# Designing a minibinder against CutA

The target is the divalent-cation tolerance protein CutA from Actinomycetota.

Target sequence: MRDMERQVVEMQITCGSEAEATTIADALVERRLAACVQALPIRSTYRWQGAIERDDELLLLVKTVAARIDDVCATVHELHSYDVPALTVVEVAGGSDDYLDWVRTETS

Starting binder, 82 residues: DERRRRLVERFRAIIERLAKTPEERELGEFIARVLERWAAEEITAEEGMALVRREADRRGLADHPLAKDAFKGFEKFERGGR

Folding the sequences together gives this model.
Amino acid sequence: MRDMERQVVEMQITCGSEAEATTIADALVERRLAACVQALPIRSTYRWQGAIERDDELLLLVKTVAARIDDVCATVHELHSYDVPALTVVEVAGGSDDYLDWVRTETS
Amino acid sequence: DERRRRLVERFRAIIERLAKTPEERELGEFIARVLERWAAEEITAEEGMALVRREADRRGLADHPLAKDAFKGFEKFERGGR
Repeated sequence: MRDMERQVVEMQITCGSEAEATTIADALVERRLAACVQALPIRSTYRWQGAIERDDELLLLVKTVAARIDDVCATVHELHSYDVPALTVVEVAGGSDDYLDWVRTETS
Repeated sequence: DERRRRLVERFRAIIERLAKTPEERELGEFIARVLERWAAEEITAEEGMALVRREADRRGLADHPLAKDAFKGFEKFERGGR
């Protein structure tokens, strides 16, 4: 596996409901596309079709590796209700070596 | 349409992961049938939400994640939300 493919990333995915968040998180871990998925309640403010919207949502923090990003996206598109789900990728610049190695192990 | 059919399939996957009891599965199946009628354009999203809310209330499951997901989905569809 190329060094860039082993890069640990945190993918951030916004879900509209607890059921959606749980379903996506379970699928990602079961399919070994994520080592860990953390869920946080959030309050979102955004502009959509000319209006400012406010919504209670859940933010998933997905610990995975660059090699799995496309498969995570495919799983999210399968299970997500939003037309345009918020999905972003943040590179993990560092961390405890044992934790990062665990992430790589569980997504291989 | 294609989006509506995808949302029905998505909800059935949610049932399989989240329904723990026969009663929860029965509610899930009821909601799935309402979603199918909505996808077939036999009812509006407003009508679908009312049917689901009534049945979830009758079963004492209106706070269950399956019901809340359906409420959220219909509400966002009516508003043209993301």

Every structure and binding effect described here is a computer prediction, not a measurement.

## The C-terminal tail and its partners in helices 1 and 4

Round 1. Binder G81, in the tail, only grazes target W48. Is G81M worth pursuing for binding?

Result: No, it is predicted to bind far worse, with no reliable docked arrangement. Glycine takes up little room and allows unusual backbone angles, and the tail may need either property.

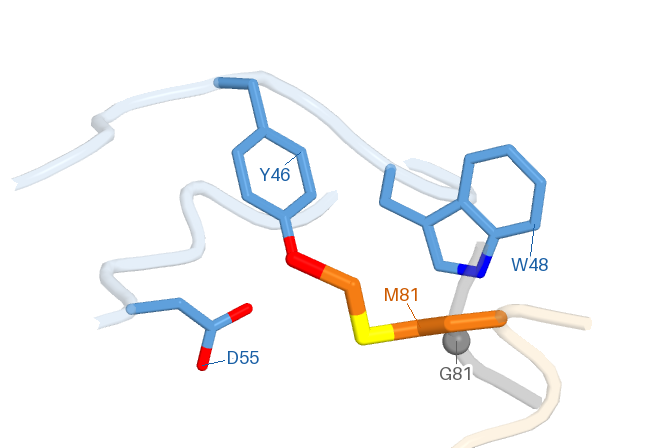
G81M near target Y46, W48 and D55, with the old side chain gray, the new one orange and target residues blue. These views use one predicted model apiece and draw its polar contacts as dashes; the text follows the consensus of the predictions, so the two can differ.

Round 2. Binder R3 rests on target D83. Binder R10 forms a salt bridge with target E20, hydrogen-bonds to the L79 backbone and lies against L79, H80 and S81. The binder's R82 touches target Y46, W48, Y82 and D83 and pairs with E57. Do R3N, R10Q and R82H together damage binding?

Result: They do; predicted binding suffers badly, and no convincing complex forms. Losing three positive charges beside acidic residues is a plausible cause, but no single mutation can be blamed.

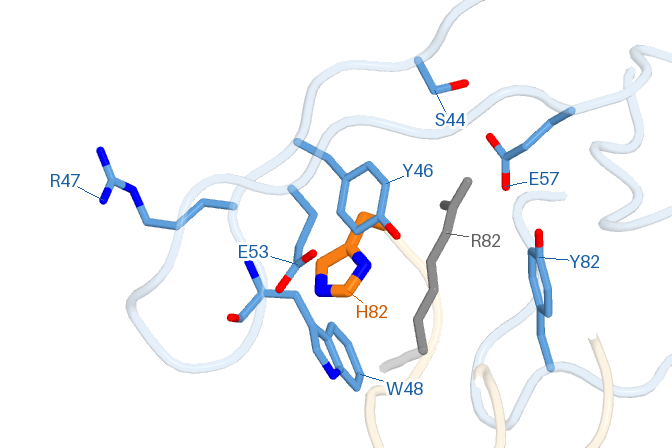
R82H overlaid on the parent pose, near target Y46, W48, E57 and Y82.

Round 3. Binder K76, in helix 4, forms a salt bridge with target D55 and leans on Y82. Does K76R give the target a stronger partner than the parent sequence?

Result: No, about an equivalent one in the model, so lysine stays. Arginine keeps both contacts and adds hydrogen bonds to target Y82 and the G16 backbone. These bring no clear gain, which suggests that either long, positive side chain serves here.

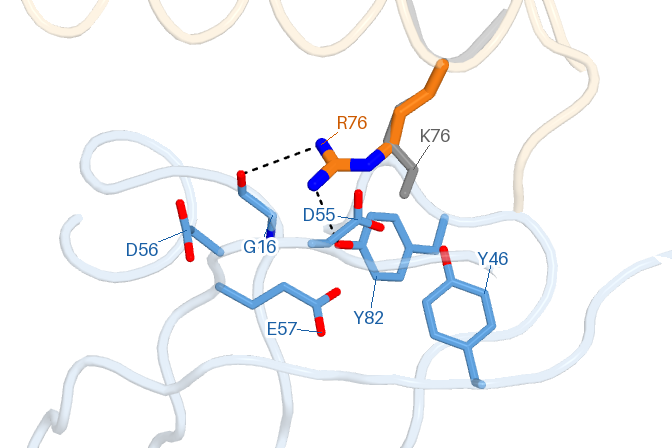
K76R with target G16, D55 and Y82.

Round 4. Back at binder G81, which skims target W48, is G81F worth pursuing?

Result: No, computed binding is far worse, and the binder's placement becomes uncertain. An aromatic ring could in principle stack on tryptophan, but as with methionine, the added bulk or reduced backbone freedom seems to cost more.

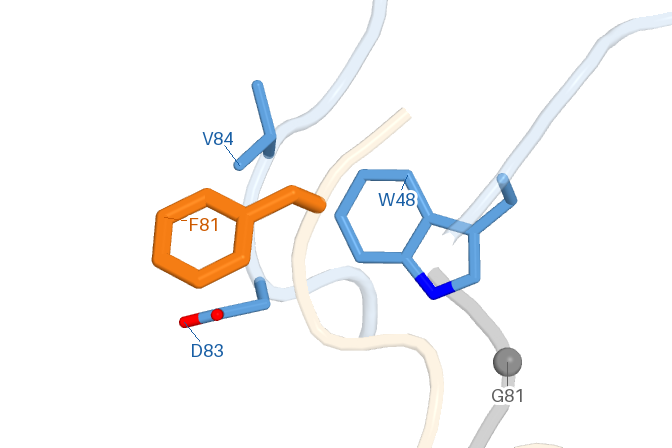
G81F overlaid on the parent pose, near target W48, D83 and V84.

Round 5. Binder R6 hydrogen-bonds to the backbone of target H77 and H80, binder R10 links target E20 and L79, and binder R79 brushes target E53. Does combining R6L, R10K and R79Q harm binding?

Result: It does; predicted binding falls steeply, leaving no trustworthy pose. Leucine's side chain cannot hydrogen-bond, and lysine keeps the charge but lacks arginine's broad head for holding two partners. Either could matter, as could R79Q.

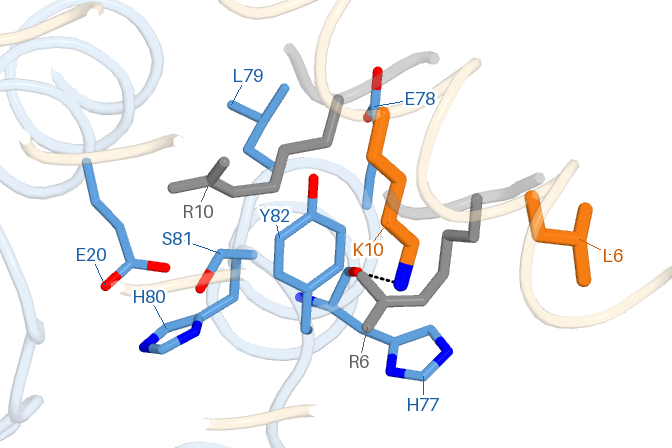
R10K and R6L near target E20, H77, L79 and H80.

Round 6. Binder R10 pairs with target E20, while in the tail G81 grazes target W48 and R82 pairs with target E57. Do R10E, G81L and R82Q make a stronger partner?

Result: No, a much weaker one is predicted, with no dependable pose. Both salt bridges lose their positive member and position 81 again grows, so there are several possible culprits.

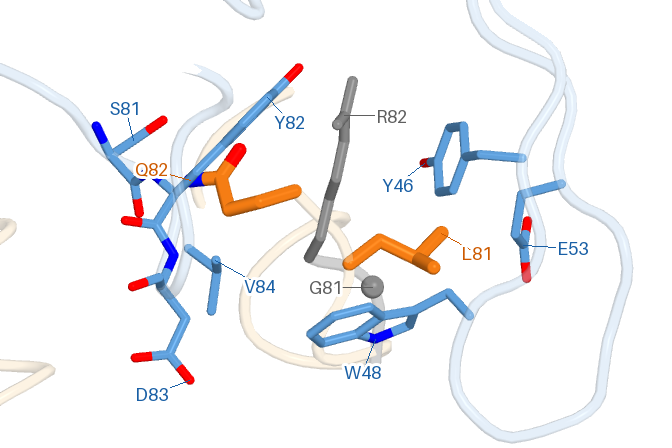
R82Q and G81L overlaid on the parent pose, near target Y46, W48 and Y82.

## Helix 1 and the target's H77–S81 stretch

Round 7. Binder R10 connects target E20 to the L79 backbone. Is R10E worth pursuing on its own?

Result: No, it is predicted to bind far worse, and the model cannot settle on a complex. This mutation alone is enough, probably because glutamate puts a negative charge beside target E20 and cannot donate the backbone hydrogen bond.

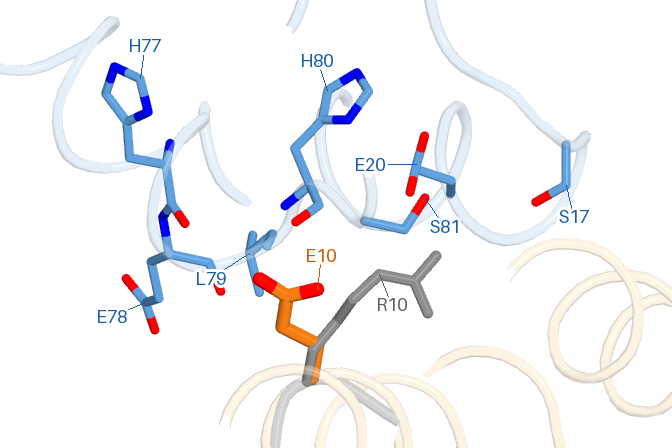
R10E overlaid on the parent pose, near target E20, L79, H80 and S81.

Round 8. One helical turn away, binder R6 hydrogen-bonds to the backbone of target H77 and H80. Does R6H damage binding?

Result: It doesn't; predicted binding improves, and this becomes the parent sequence. Histidine keeps only the bond to target H80, so the contacts don't explain the gain. A compact ring may simply fit better than a long, flexible arginine.

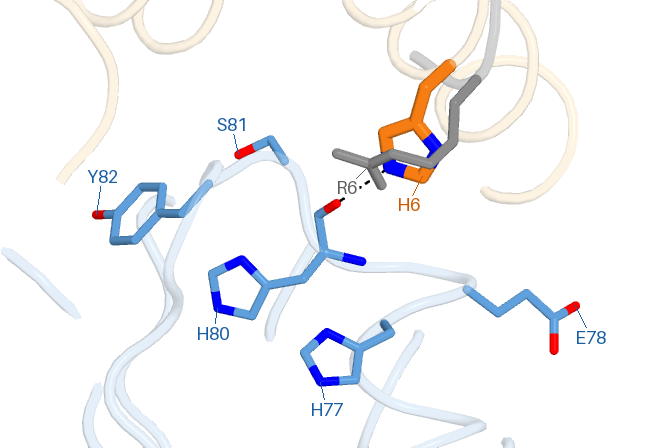
R6H with target H77, E78 and H80.

Round 9. Binder L7 sits on target S81, and binder L18 on target A19 and T22. In this parent, binder K76 contacts target Y46, D55 and Y82. Do L7V, L18F and K76R give the target a stronger partner?

Result: No, a weaker one in the model. Binder F18 keeps the same neighbors, and R76 trades the hydrogen bond to target Y46 for one to Y82, adding a salt bridge to E57. But binder V7 has no steady contact, R3 leaves target D83, and K72 loses its bond to the target G16 backbone. K76R was neutral earlier, so suspicion falls on the shorter valine or the larger phenylalanine.

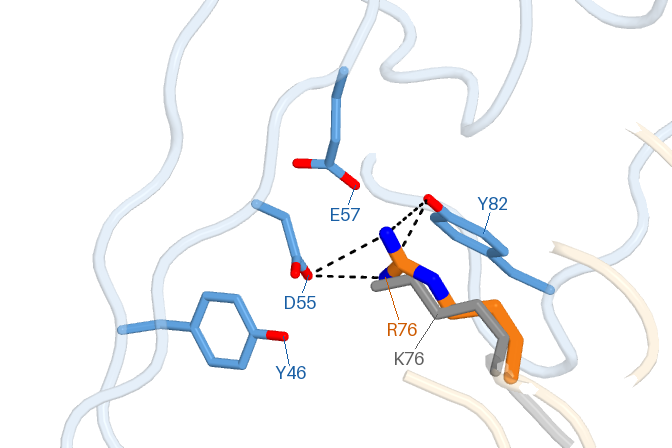
K76R with target Y46, D55, E57 and Y82.

Round 10. Binder R10 holds target E20 and L79, binder A13 just reaches target L79, and binder I14 lies on target T23. Is a variant with R10Q, A13I and I14L worth pursuing?

Result: No, computed binding is far worse, without a credible pose. Glutamine cannot form the salt bridge, making R10Q the likeliest cause, though it is not isolated here.

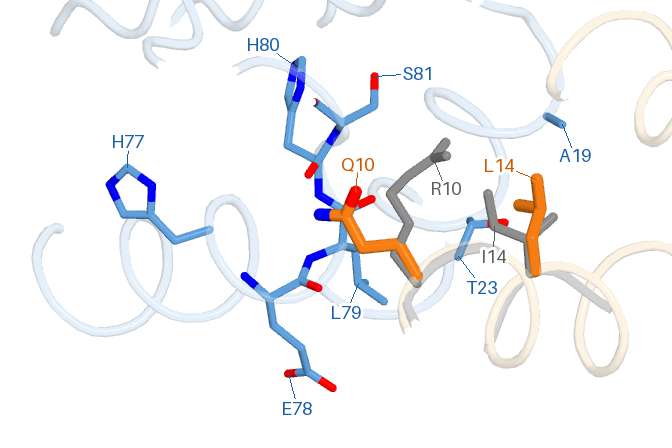
R10Q and I14L overlaid on the parent pose, near target T23, L79 and S81.

## Charged contacts across the interface

Round 11. Binder L7 touches target S81, binder R10 pairs with target E20, and binder R82 pairs with target E57 while resting on Y46 and Y82. Do L7K, R10L and R82Q hurt binding?

Result: They do; predicted binding drops sharply, and the docking is unreliable. Leucine offers neither of R10's polar interactions, which may be explanation enough, although the other mutations could contribute.

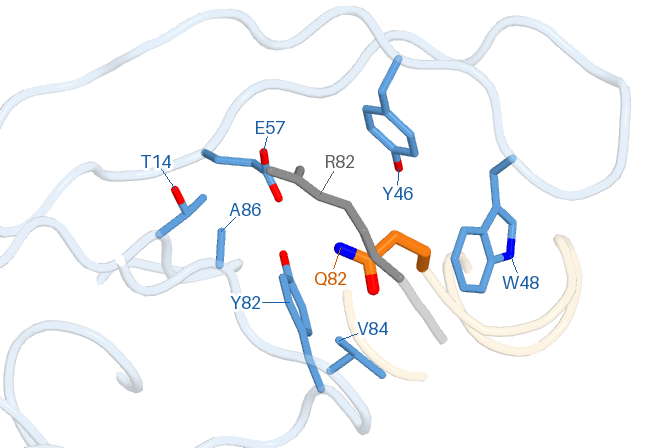
R82Q near target Y46, E57 and Y82.

Round 12. Binder R3 now forms a salt bridge with target D83, and binder R82 has one with target E57. Binder D69 hydrogen-bonds to target S17 and touches A19, close to the like-charged E20. Do R3K, D69L and R82H make a stronger partner?

Result: No, a far weaker one is expected, with no well-defined complex. Leucine would remove the repulsion from target E20 but also the hydrogen bond to S17. That may be a poor trade, though both arginine replacements cloud the picture.

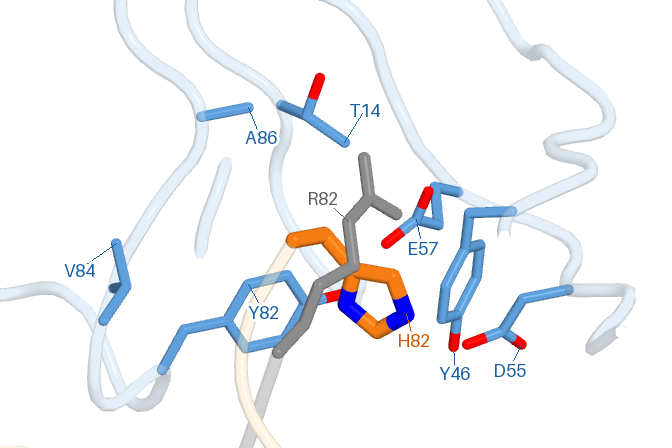
R82H overlaid on the parent pose, near target Y46, E57 and Y82.

## The target helix around A19 and T23

Round 13. Binder I14 lies on target T23, and binder P65 on target A19. Binder R17 touches target T23 and A27 and pairs with E30, but sits near the positive R31. Is a variant with I14L, R17H and P65L worth pursuing?

Result: Yes, it is predicted to bind better, and all three carry into the parent sequence. Binder L14 stays on target T23, H17 touches T23 and hydrogen-bonds to D26, and L65 covers target E18 as well as A19. Elsewhere, binder K76 gains a hydrogen bond to target Y82, and K72 loses a salt bridge to target D55. Less repulsion from target R31 and broader packing may both help; the credit is shared.

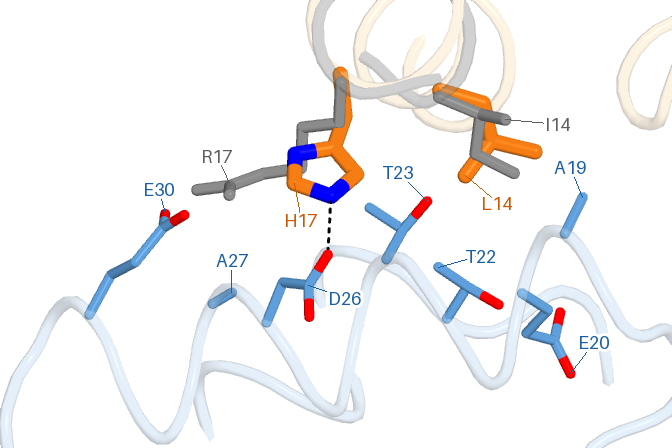
R17H and I14L with target T23, D26, A27 and E30.

Round 14. Binder L18 now rests only on target A19. Does L18V damage binding?

Result: It doesn't; modelled binding is about level, and leucine is retained. Valine touches target A19 and T22, binder L14 reaches target A19, and binder K72 regains target D55. Meanwhile, binder H17 and K76 lose their hydrogen bonds to target D26 and Y82, and binder D69 leaves target A19. The shifts seem to cancel.

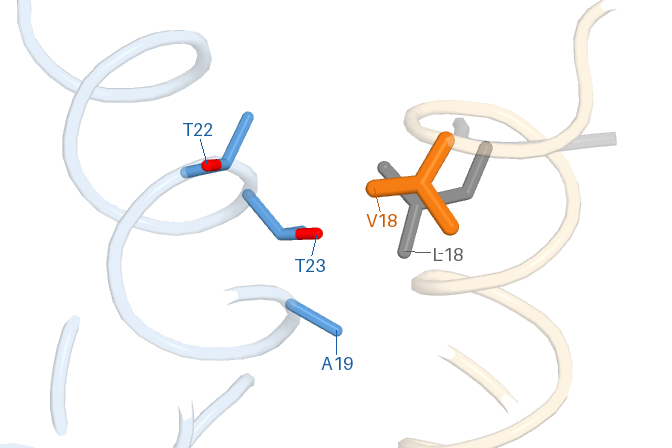
L18V with target A19, T22 and T23.

Round 15. Binder L14 touches target T23, L18 touches target A19, and D69 hydrogen-bonds to target S17. Do L14I, L18F and D69T give the target a stronger partner?

Result: No, a much weaker one is predicted, and its position is unresolved. Isoleucine worked at 14 in earlier parents, which points toward the other two. Phenylalanine may crowd the target helix, or threonine may not reproduce aspartate's hydrogen bond.

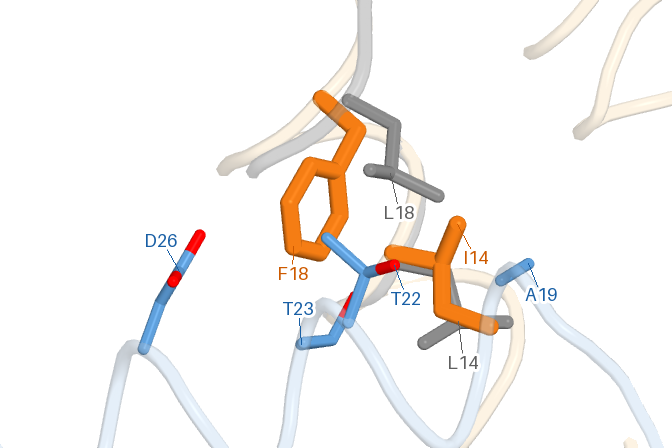
L18F and L14I overlaid on the parent pose, near target A19, T22 and T23.

## The aromatic patch and the target's two helices

Round 16. Binder R3 touches target D83, and L18 touches target A19. Binder R82 lies against target Y46, W48 and Y82, pairs with E57 and shares a backbone hydrogen bond with D83. Is the R3E, L18W and R82E variant worth pursuing?

Result: No, computed binding is far worse, with no believable pose. The glutamates would face the acidic D83 and E57 of the target, and tryptophan may be too large at 18. Any of these could be responsible.

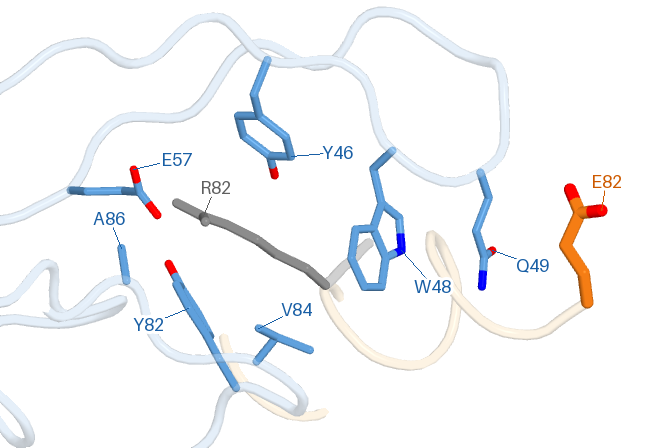
R82E overlaid on the parent pose, near target Y46, W48, E57 and Y82.

Round 17. Binder A13 barely reaches target L79, G80 hydrogen-bonds through its backbone to target W48, and R82 spans the target's aromatic patch and E57. Do A13L, G80D and R82I damage binding?

Result: They don't; predicted binding improves, and all three are kept. Binder L13 settles on target E78 and L79, while D80 hydrogen-bonds to target W48 and lies against it. Binder R79 gains a hydrogen bond to target Y46, and K72 now touches target S17. Binder I82 makes no steady contact, so arginine is dispensable there in this combination. The new contacts plausibly outweigh its loss, but no mutation is isolated.

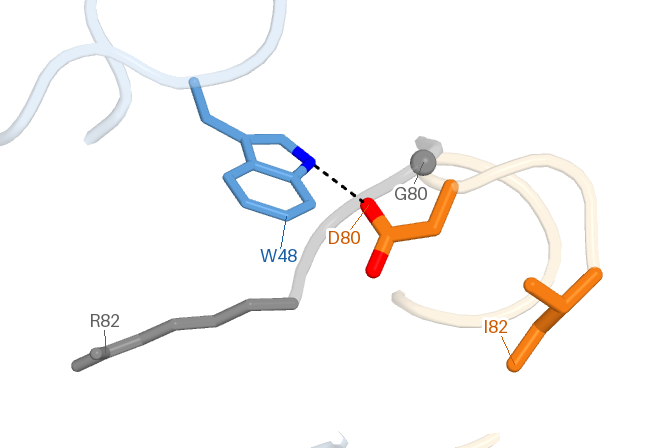
R82I and G80D near target W48, with the old binder overlaid on the new pose.

## What CutA wants from a binder

The best design comes from round 17 and carries R6H, A13L, I14L, R17H, P65L, G80D and R82I. It is predicted to bind far better than the start, with a confidently modelled interface.

Final sequence: DERRRHLVERFRLLIEHLAKTPEERELGEFIARVLERWAAEEITAEEGMALVRREADRRGLADHLLAKDAFKGFEKFERDGI

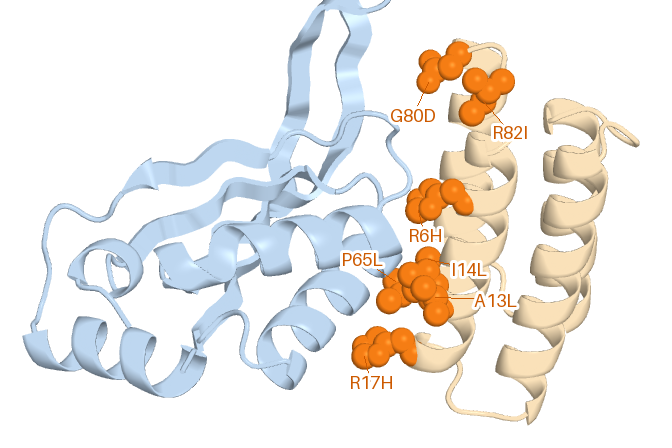
The final complex, with the target pale blue, the binder pale orange and side chains that differ from the start as orange spheres.

On binder helix 1, the predictions favor arginine at 10, joining target E20 to the L79 backbone. Every variant that replaced it fared far worse, though only R10E was tried alone. They also favor histidine at 6, bonded to the target H80 backbone, the only gain traced to a single mutation. The best design adds H17 for target D26 and keeps R3 beside target D83.

Medium-sized aliphatic side chains appear to suit the packing: binder L7 on target S81, L13 on E78 and L79, L14 on T23, and L18 and L65 around A19. Valine also serves at 18.

Binder helix 4 supplies mostly polar contacts: D69 to target S17, K72 to the target G16 and D56 backbone, K76 and R79 to target D55, and D80 to target W48. Lysine and arginine look interchangeable at 76.

The predictions argue against a negative charge at binder position 10 and against bulky replacements for G81. Aromatics at 18, substitutions at 69 and glutamates at 3 and 82 also deserve caution, although each was seen only alongside other mutations.